The binder covers an exposed strand of the target, an NFACT RNA-binding domain-containing protein, along with the helices and loops beside it. Charged and hydrophobic side chains lie close together on this surface. The binder, an 86-residue minibinder, pairs its third strand with the target's strand and rests its first helix alongside.

Target sequence: MVLFYTSTALGDDKPVTIYAGKDKFENEELLRYYAERDVWVHVDKLSSPHIYVRLPEGIAWDAMPEKLMIDAGQLVKAGSIQGNKQAVTILFTPASNLKKDGSYATGAVSFHNDRLVKRFRIEERVNAIVTRLGKTKVERQIDHEAEKVERERQEHRKKRDAANKIKNEKLLLARQRKAEAEARDYSRMHAQSDAHDWEQDEWDASRPEGDFDPNEDFM

Starting binder sequence: SMNIYDFVKKNSKDLKKLKRKLRKLAKGELGNGNYKKAAKKLREIAKELAEDLGPNATVYGDQEKDDISVWVKIENQYYYHAVRKQ

All structures here are computer models, and every effect on binding is predicted from them, not measured. Each mutant is compared with the parent sequence, meaning the best design up to that point.

## Mutant 1: K19R

Binder K19, in the first helix, forms a salt bridge with target E123. What does arginine do in its place?

Prediction: Essentially no change, so the parent sequence stays. R19 keeps the packing and the salt bridge, which suggests that the two basic side chains are interchangeable here.

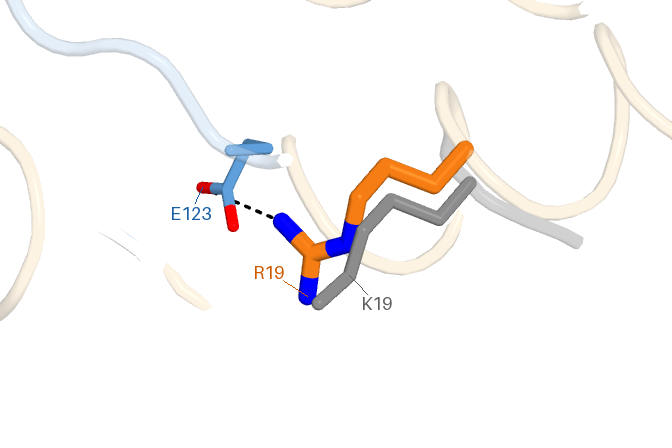
K19R beside target E123, with the old side chain in gray, the new one in orange and the target in blue. In every panel, a dashed line is a polar contact in that particular model; the text goes by what most predictions agree on, which may be fewer bonds.

## Mutant 2: W71Y

On the binder's second strand, W71 lies against target E66, I70 and F120. How does a smaller aromatic residue fare?

Prediction: A predicted gain, and W71Y is carried forward. Y71 touches target E66 and F120 but not I70, while binder Y78 loses its contact with target M69 and its backbone hydrogen bond to R119. These losses do not explain a gain, though tryptophan may be too bulky for the site.

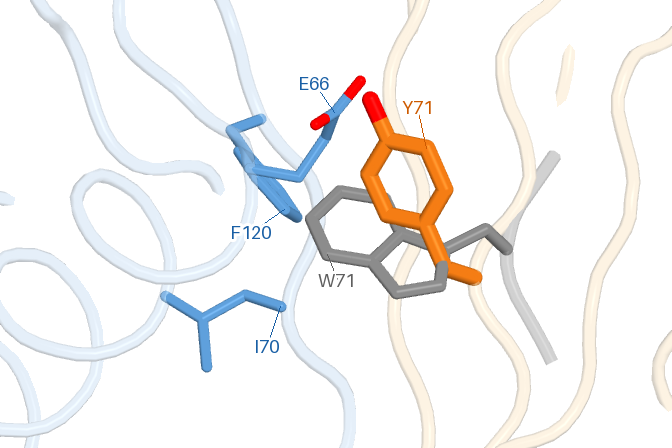
W71Y with target E66, I70 and F120.

## Mutant 3: Y78I

Binder Y78, on the third strand, rests on target K118 and F120, hydrogen bonds to K118 and pairs its backbone with R121. What follows from isoleucine here?

Prediction: The edit brings a predicted loss and is dropped. I78 keeps the backbone pairing and touches target M69 and F120, but leaves K118. Binder Y71 and Y80 also come away from target F120. A short, branched side chain probably covers this patch less well than a ring.

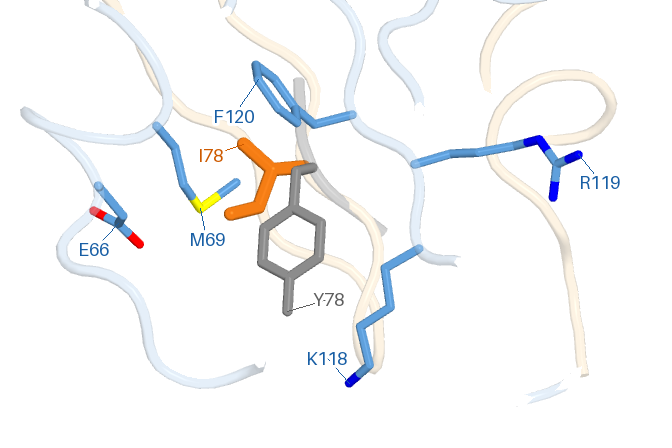
Y78I among target E66, M69, K118, R119 and F120.

## Mutant 4: Y78F

What if binder Y78, with its ring against target K118 and F120 and its hydrogen bond to K118, gives up only its hydroxyl?

Prediction: Modelled binding holds level, and Y78 stays. F78 contacts target M69, K118 and F120, with backbone hydrogen bonds to R119 and R121, although binder Y71 leaves target F120. Read alongside Y78I, this suggests that the ring matters more than the hydrogen bond to K118.

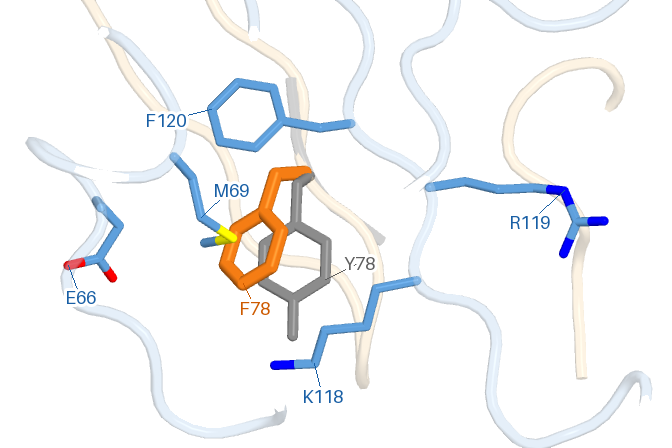
Y78F among target E66, M69, K118, R119 and F120.

## Mutant 5: H81R

Further along the third strand, binder H81 sits against target E123 and E124. How does arginine do beside these acidic residues?

Prediction: A large predicted loss, so H81 is retained. The mutant has no reliably modelled position on the target, leaving no contacts to explain the result. Despite its complementary charge, long and flexible arginine may fit poorly where a compact ring sat.

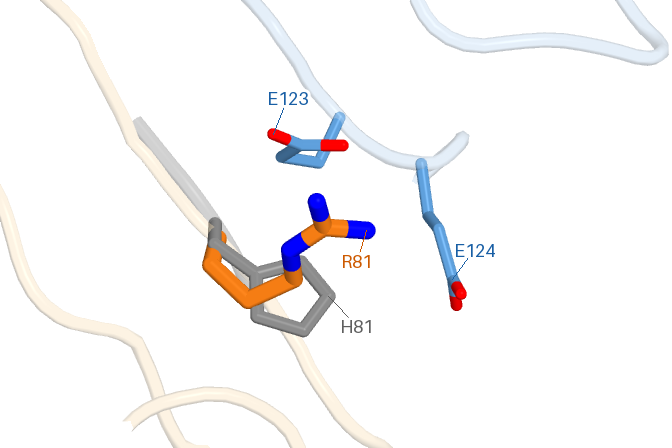
H81R laid onto the parent's pose, with target E123 and E124.

## Mutant 6: Y5L

Binder Y5, in the first helix, hydrogen bonds to target D44 and T89 and leans on K45 and T89. What is the effect of leucine?

Prediction: The predicted loss is large, and the parent sequence stands. How this mutant would dock is uncertain. Leucine has neither the reach nor the hydroxyl of tyrosine, so it plausibly cannot anchor the helix to this polar patch.

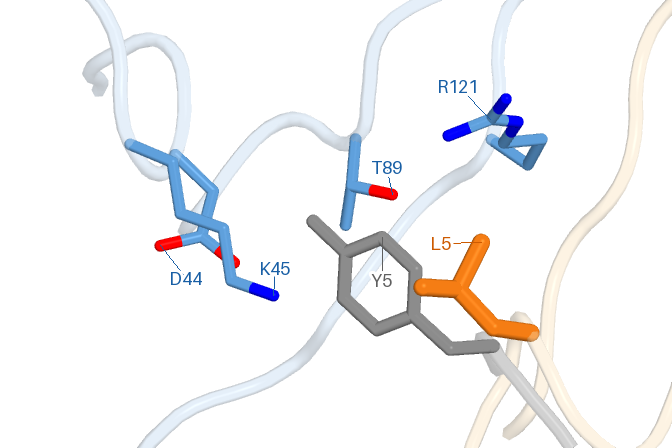
Y5L with target D44, K45, T89 and R121.

## Mutant 7: Y79N

On the third strand, binder Y79 lies along target R121 and E123 and hydrogen bonds to E123. What happens with asparagine, a smaller polar residue?

Prediction: Asparagine causes a large predicted loss and is not kept. No dependable bound arrangement emerges. Asparagine can form hydrogen bonds, but it is probably too short to cover these long target side chains, and it generally favors strands less than tyrosine does.

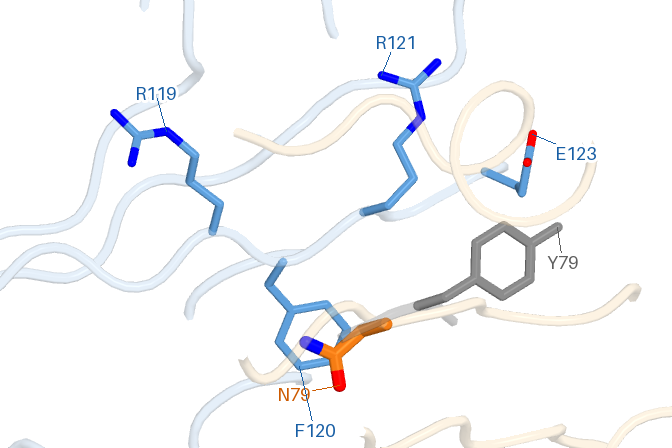
Y79N laid onto the parent's pose, with target R119, F120, R121 and E123.

## Mutant 8: Y79K

Binder Y79 touches both a basic and an acidic target residue, R121 and E123. How does lysine fare in that setting?

Prediction: This too is a large predicted loss, and Y79 remains. The binder cannot be placed with confidence. Lysine could in principle pair with target E123, but removing the ring and bringing positive charge near R121 may outweigh any attraction.

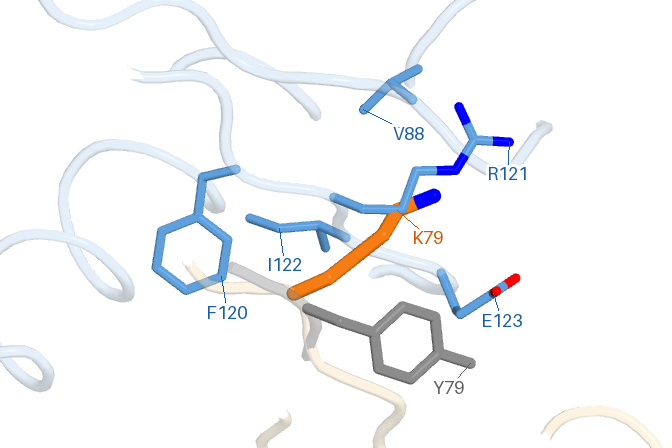
Y79K laid onto the parent's pose, with target V88, F120, R121, I122 and E123.

## Mutant 9: D67Y

Binder D67, on the second strand, only grazes target V126 and A128. What comes of tyrosine here?

Prediction: There is a predicted gain, and D67Y joins W71Y in the parent sequence. Y67 settles against target V126, A128 and I129, a nonpolar patch that likely suits a ring better than a carboxylate. Elsewhere, binder N76 meets target K118 and binder Y78 regains its contacts with target M69 and R119, while binder R23 loses its salt bridge to target E124.

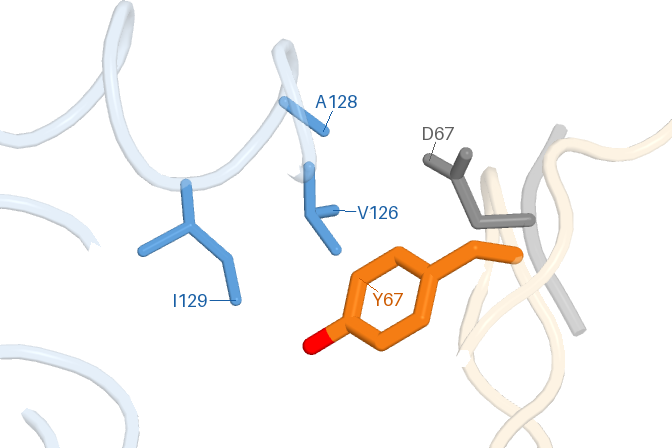
D67Y with target V126, A128 and I129.

## Mutant 10: Y79I

Binder Y79 still spans target R121 and E123, with a hydrogen bond to the latter. How does isoleucine, a hydrophobic residue common in strands, compare?

Prediction: It gives a predicted loss and is set aside. I79 touches target R121 but not E123. Binder I4 also leaves target R121, while binder K19 gains a salt bridge to target E124. The loss is milder than asparagine or lysine caused in the earlier parent, suggesting that nonpolar bulk does part of tyrosine's job.

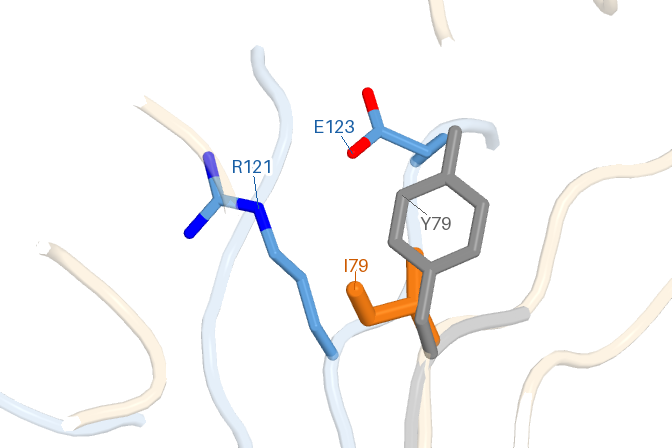
Y79I beside target R121 and E123.

## Mutant 11: Y80V

Binder Y80, on the third strand, nestles against target I70, F120 and I122, and its backbone pairs with R121 and E123. What does valine change?

Prediction: A predicted loss, so Y80 stays. V80 keeps the same partners, but binder Y67 slips off target V126 and A128. New contacts from binder R23, Y60 and E64 to target E124, E66 and K67, respectively, do not compensate. Valine may fill the hydrophobic site less fully and let the binder shift.

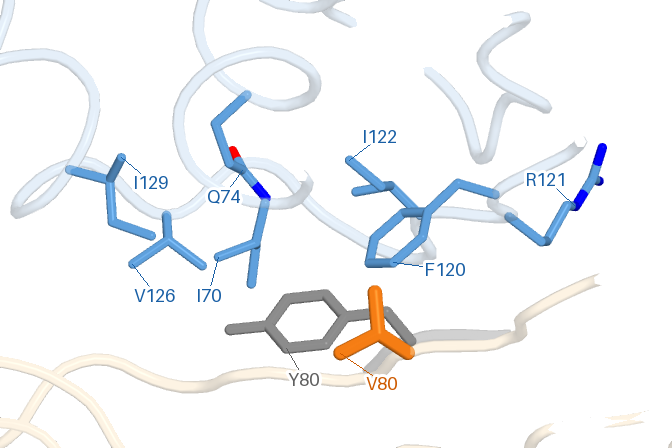
Y80V with nearby target residues including I70, Q74, F120 and I122.

## Mutant 12: I4Q

In the first helix, binder I4 rests on target R119 and R121. What happens when it becomes a polar glutamine?

Prediction: The computed outcome is neutral, and I4 is kept. Q4 touches both arginines plus target T89 and F120. Binder Y60, Y71 and N76 also gain contacts, but binder Y5 loses its hold on target D44 and T89. These changes may roughly cancel.

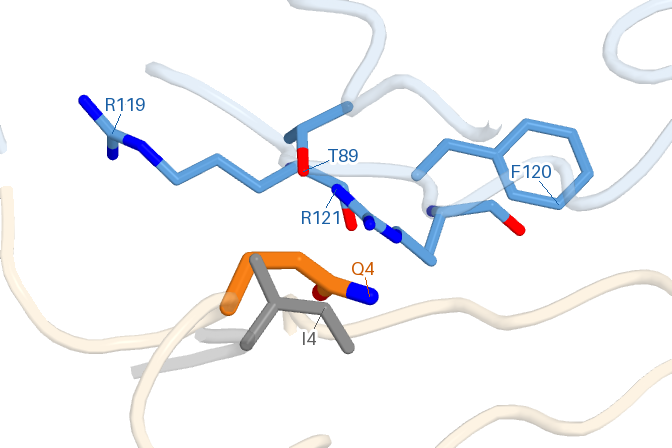
I4Q with target T89, R119, F120 and R121.

## Mutant 13: H81F

The ring of binder H81 lies against target E123 and E124. How does the nonpolar ring of phenylalanine fare there?

Prediction: Neither a predicted gain nor a loss, which leaves H81 in place. F81 contacts the same glutamates. Binder R23 regains its salt bridge to target E124, and binder V8 leaves target R121. Together with H81R, this suggests that a ring's shape serves the position better than positive charge.

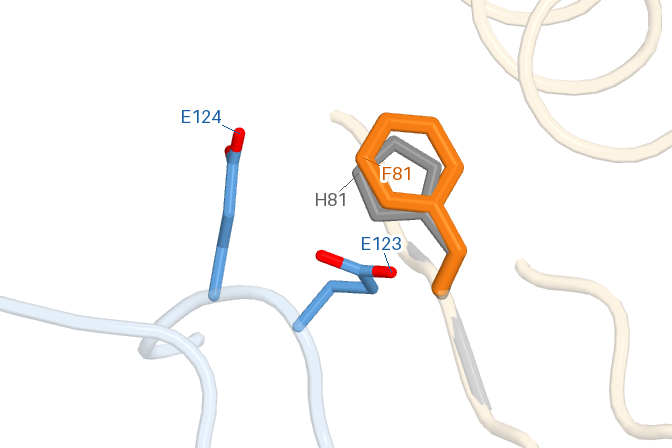
H81F beside target E123 and E124.

## Mutant 14: N76Y

Binder N76, in the loop before the third strand, touches target K118. What does a tyrosine do here?

Prediction: The mutant shows a predicted loss and is not carried forward. Although larger, Y76 only brushes target K118 and R119. Asparagine readily adopts the backbone shapes found in turns, so tyrosine may strain this loop without finding a surface to rest on.

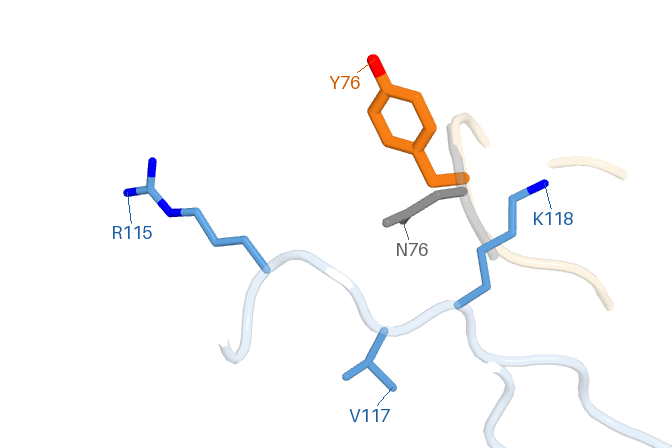
N76Y with target R115, V117 and K118.

## Mutant 15: K19N

Binder K19 reaches from the first helix to form its salt bridge with target E123. What follows from a short, uncharged asparagine?

Prediction: Expected binding is about the same, and K19 stays. N19 makes no lasting contact with the target, while binder R23 forms a salt bridge with target E124. Either the original bridge contributes little, as is common for exposed charge pairs, or the new one offsets its removal.

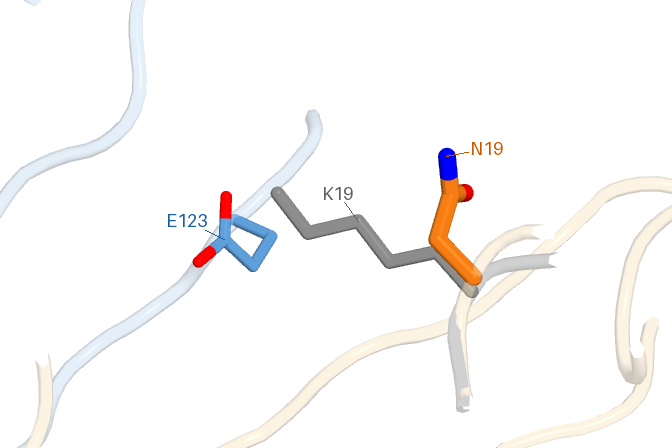
K19N beside target E123.

## Mutant 16: Y5T

Binder Y5 lies against target K45 and T89 and hydrogen bonds to D44 and T89. How does threonine, with a hydroxyl on a shorter side chain, compare?

Prediction: Threonine yields a predicted loss, so Y5 remains. T5 has no consistent target partner, and binder N76 loses touch with target K118. Since leucine also fell short, the site appears to need a hydroxyl held at the reach that tyrosine's ring provides.

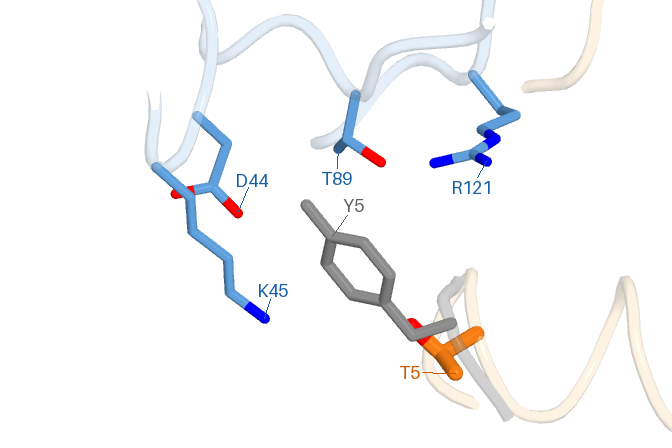
Y5T with target D44, K45, T89 and R121.

## Mutant 17: Y71L

In the current parent sequence, binder Y71 on the second strand touches only target E66. What happens when leucine replaces the ring?

Prediction: A large predicted gain, and Y71L enters the parent sequence. L71 contacts target F120 as well as E66. Binder K73 gains a salt bridge to target E66 and binder N76 a backbone hydrogen bond to target R119, though binder Y80 leaves target I122. The progression from tryptophan through tyrosine to leucine suggests that a compact hydrophobic residue lets the neighboring strand and loop seat better.

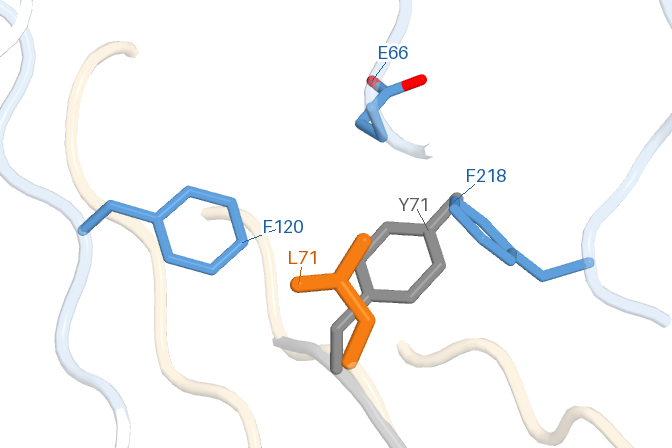
Y71L with target E66, F120 and F218.

## Mutant 18: K73R

Binder K73, on the second strand, now forms a salt bridge with target E66. What is the effect of arginine?

Prediction: Little changes in predicted binding, and K73 is retained. R73 preserves the salt bridge but sits near the like charge of target K118. That repulsion may cancel any benefit from arginine's broader charged group.

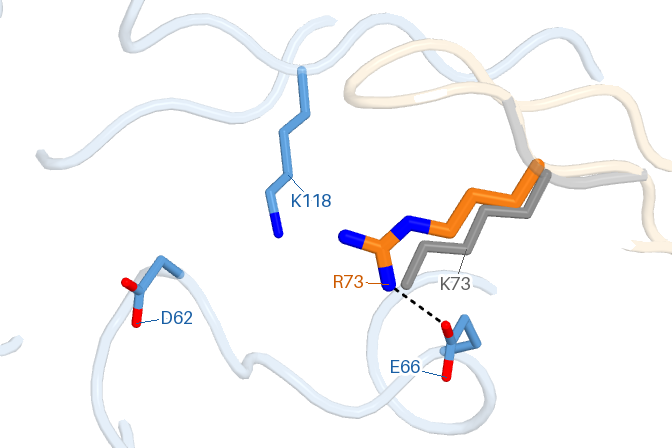
K73R with target D62, E66 and K118.

## What the predictions favor

The best design overall is mutant 17, a large predicted gain over the start. It differs from the starting sequence by D67Y and W71L, the latter reached by way of tyrosine.

Final binder sequence: SMNIYDFVKKNSKDLKKLKRKLRKLAKGELGNGNYKKAAKKLREIAKELAEDLGPNATVYGDQEKDYISVLVKIENQYYYHAVRKQ

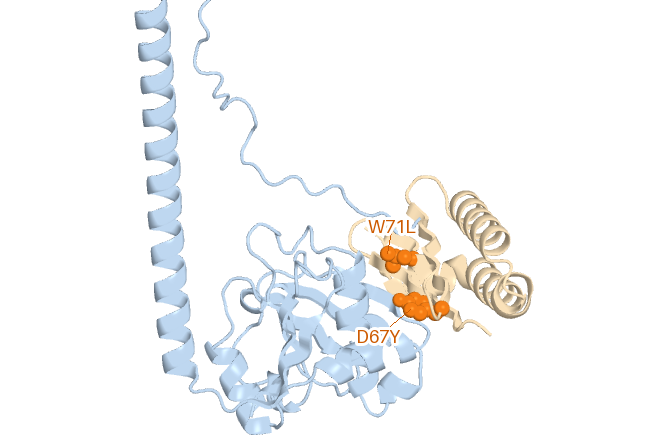
The whole final complex, with the target in pale blue, the binder in pale orange and the changed side chains, Y67 and L71, as orange spheres.

The predictions favor a binder whose third strand pairs with the backbone of target R119, R121 and E123 and carries a run of rings. Binder position 78 takes tyrosine or phenylalanine over target K118 and F120. Tyrosine does best among the residues tried at binder 79, across target R121 and E123, and at binder 80, against target I70 and F120. Binder 81 accepts histidine or phenylalanine.

Around this strand, the models favor binder Y5 reaching target D44 and T89, binder Y67 covering target V126, A128 and I129, and a compact binder L71 beside target E66 and F120. Binder N76 suits the loop. There is more freedom at binder 4, which tolerates glutamine, at 19, which tolerates arginine or asparagine, and at 73, where lysine or arginine pairs with target E66.

The predictions argue against replacing the binder's rings at 5, 78, 79 or 80 with smaller nonaromatic side chains, and against bulky aromatics at 71 or 76. They also disfavor lysine at 79 and arginine at 81, even with target glutamates close by. On this surface, matching each site's size and shape appears to count for more than adding opposite charges.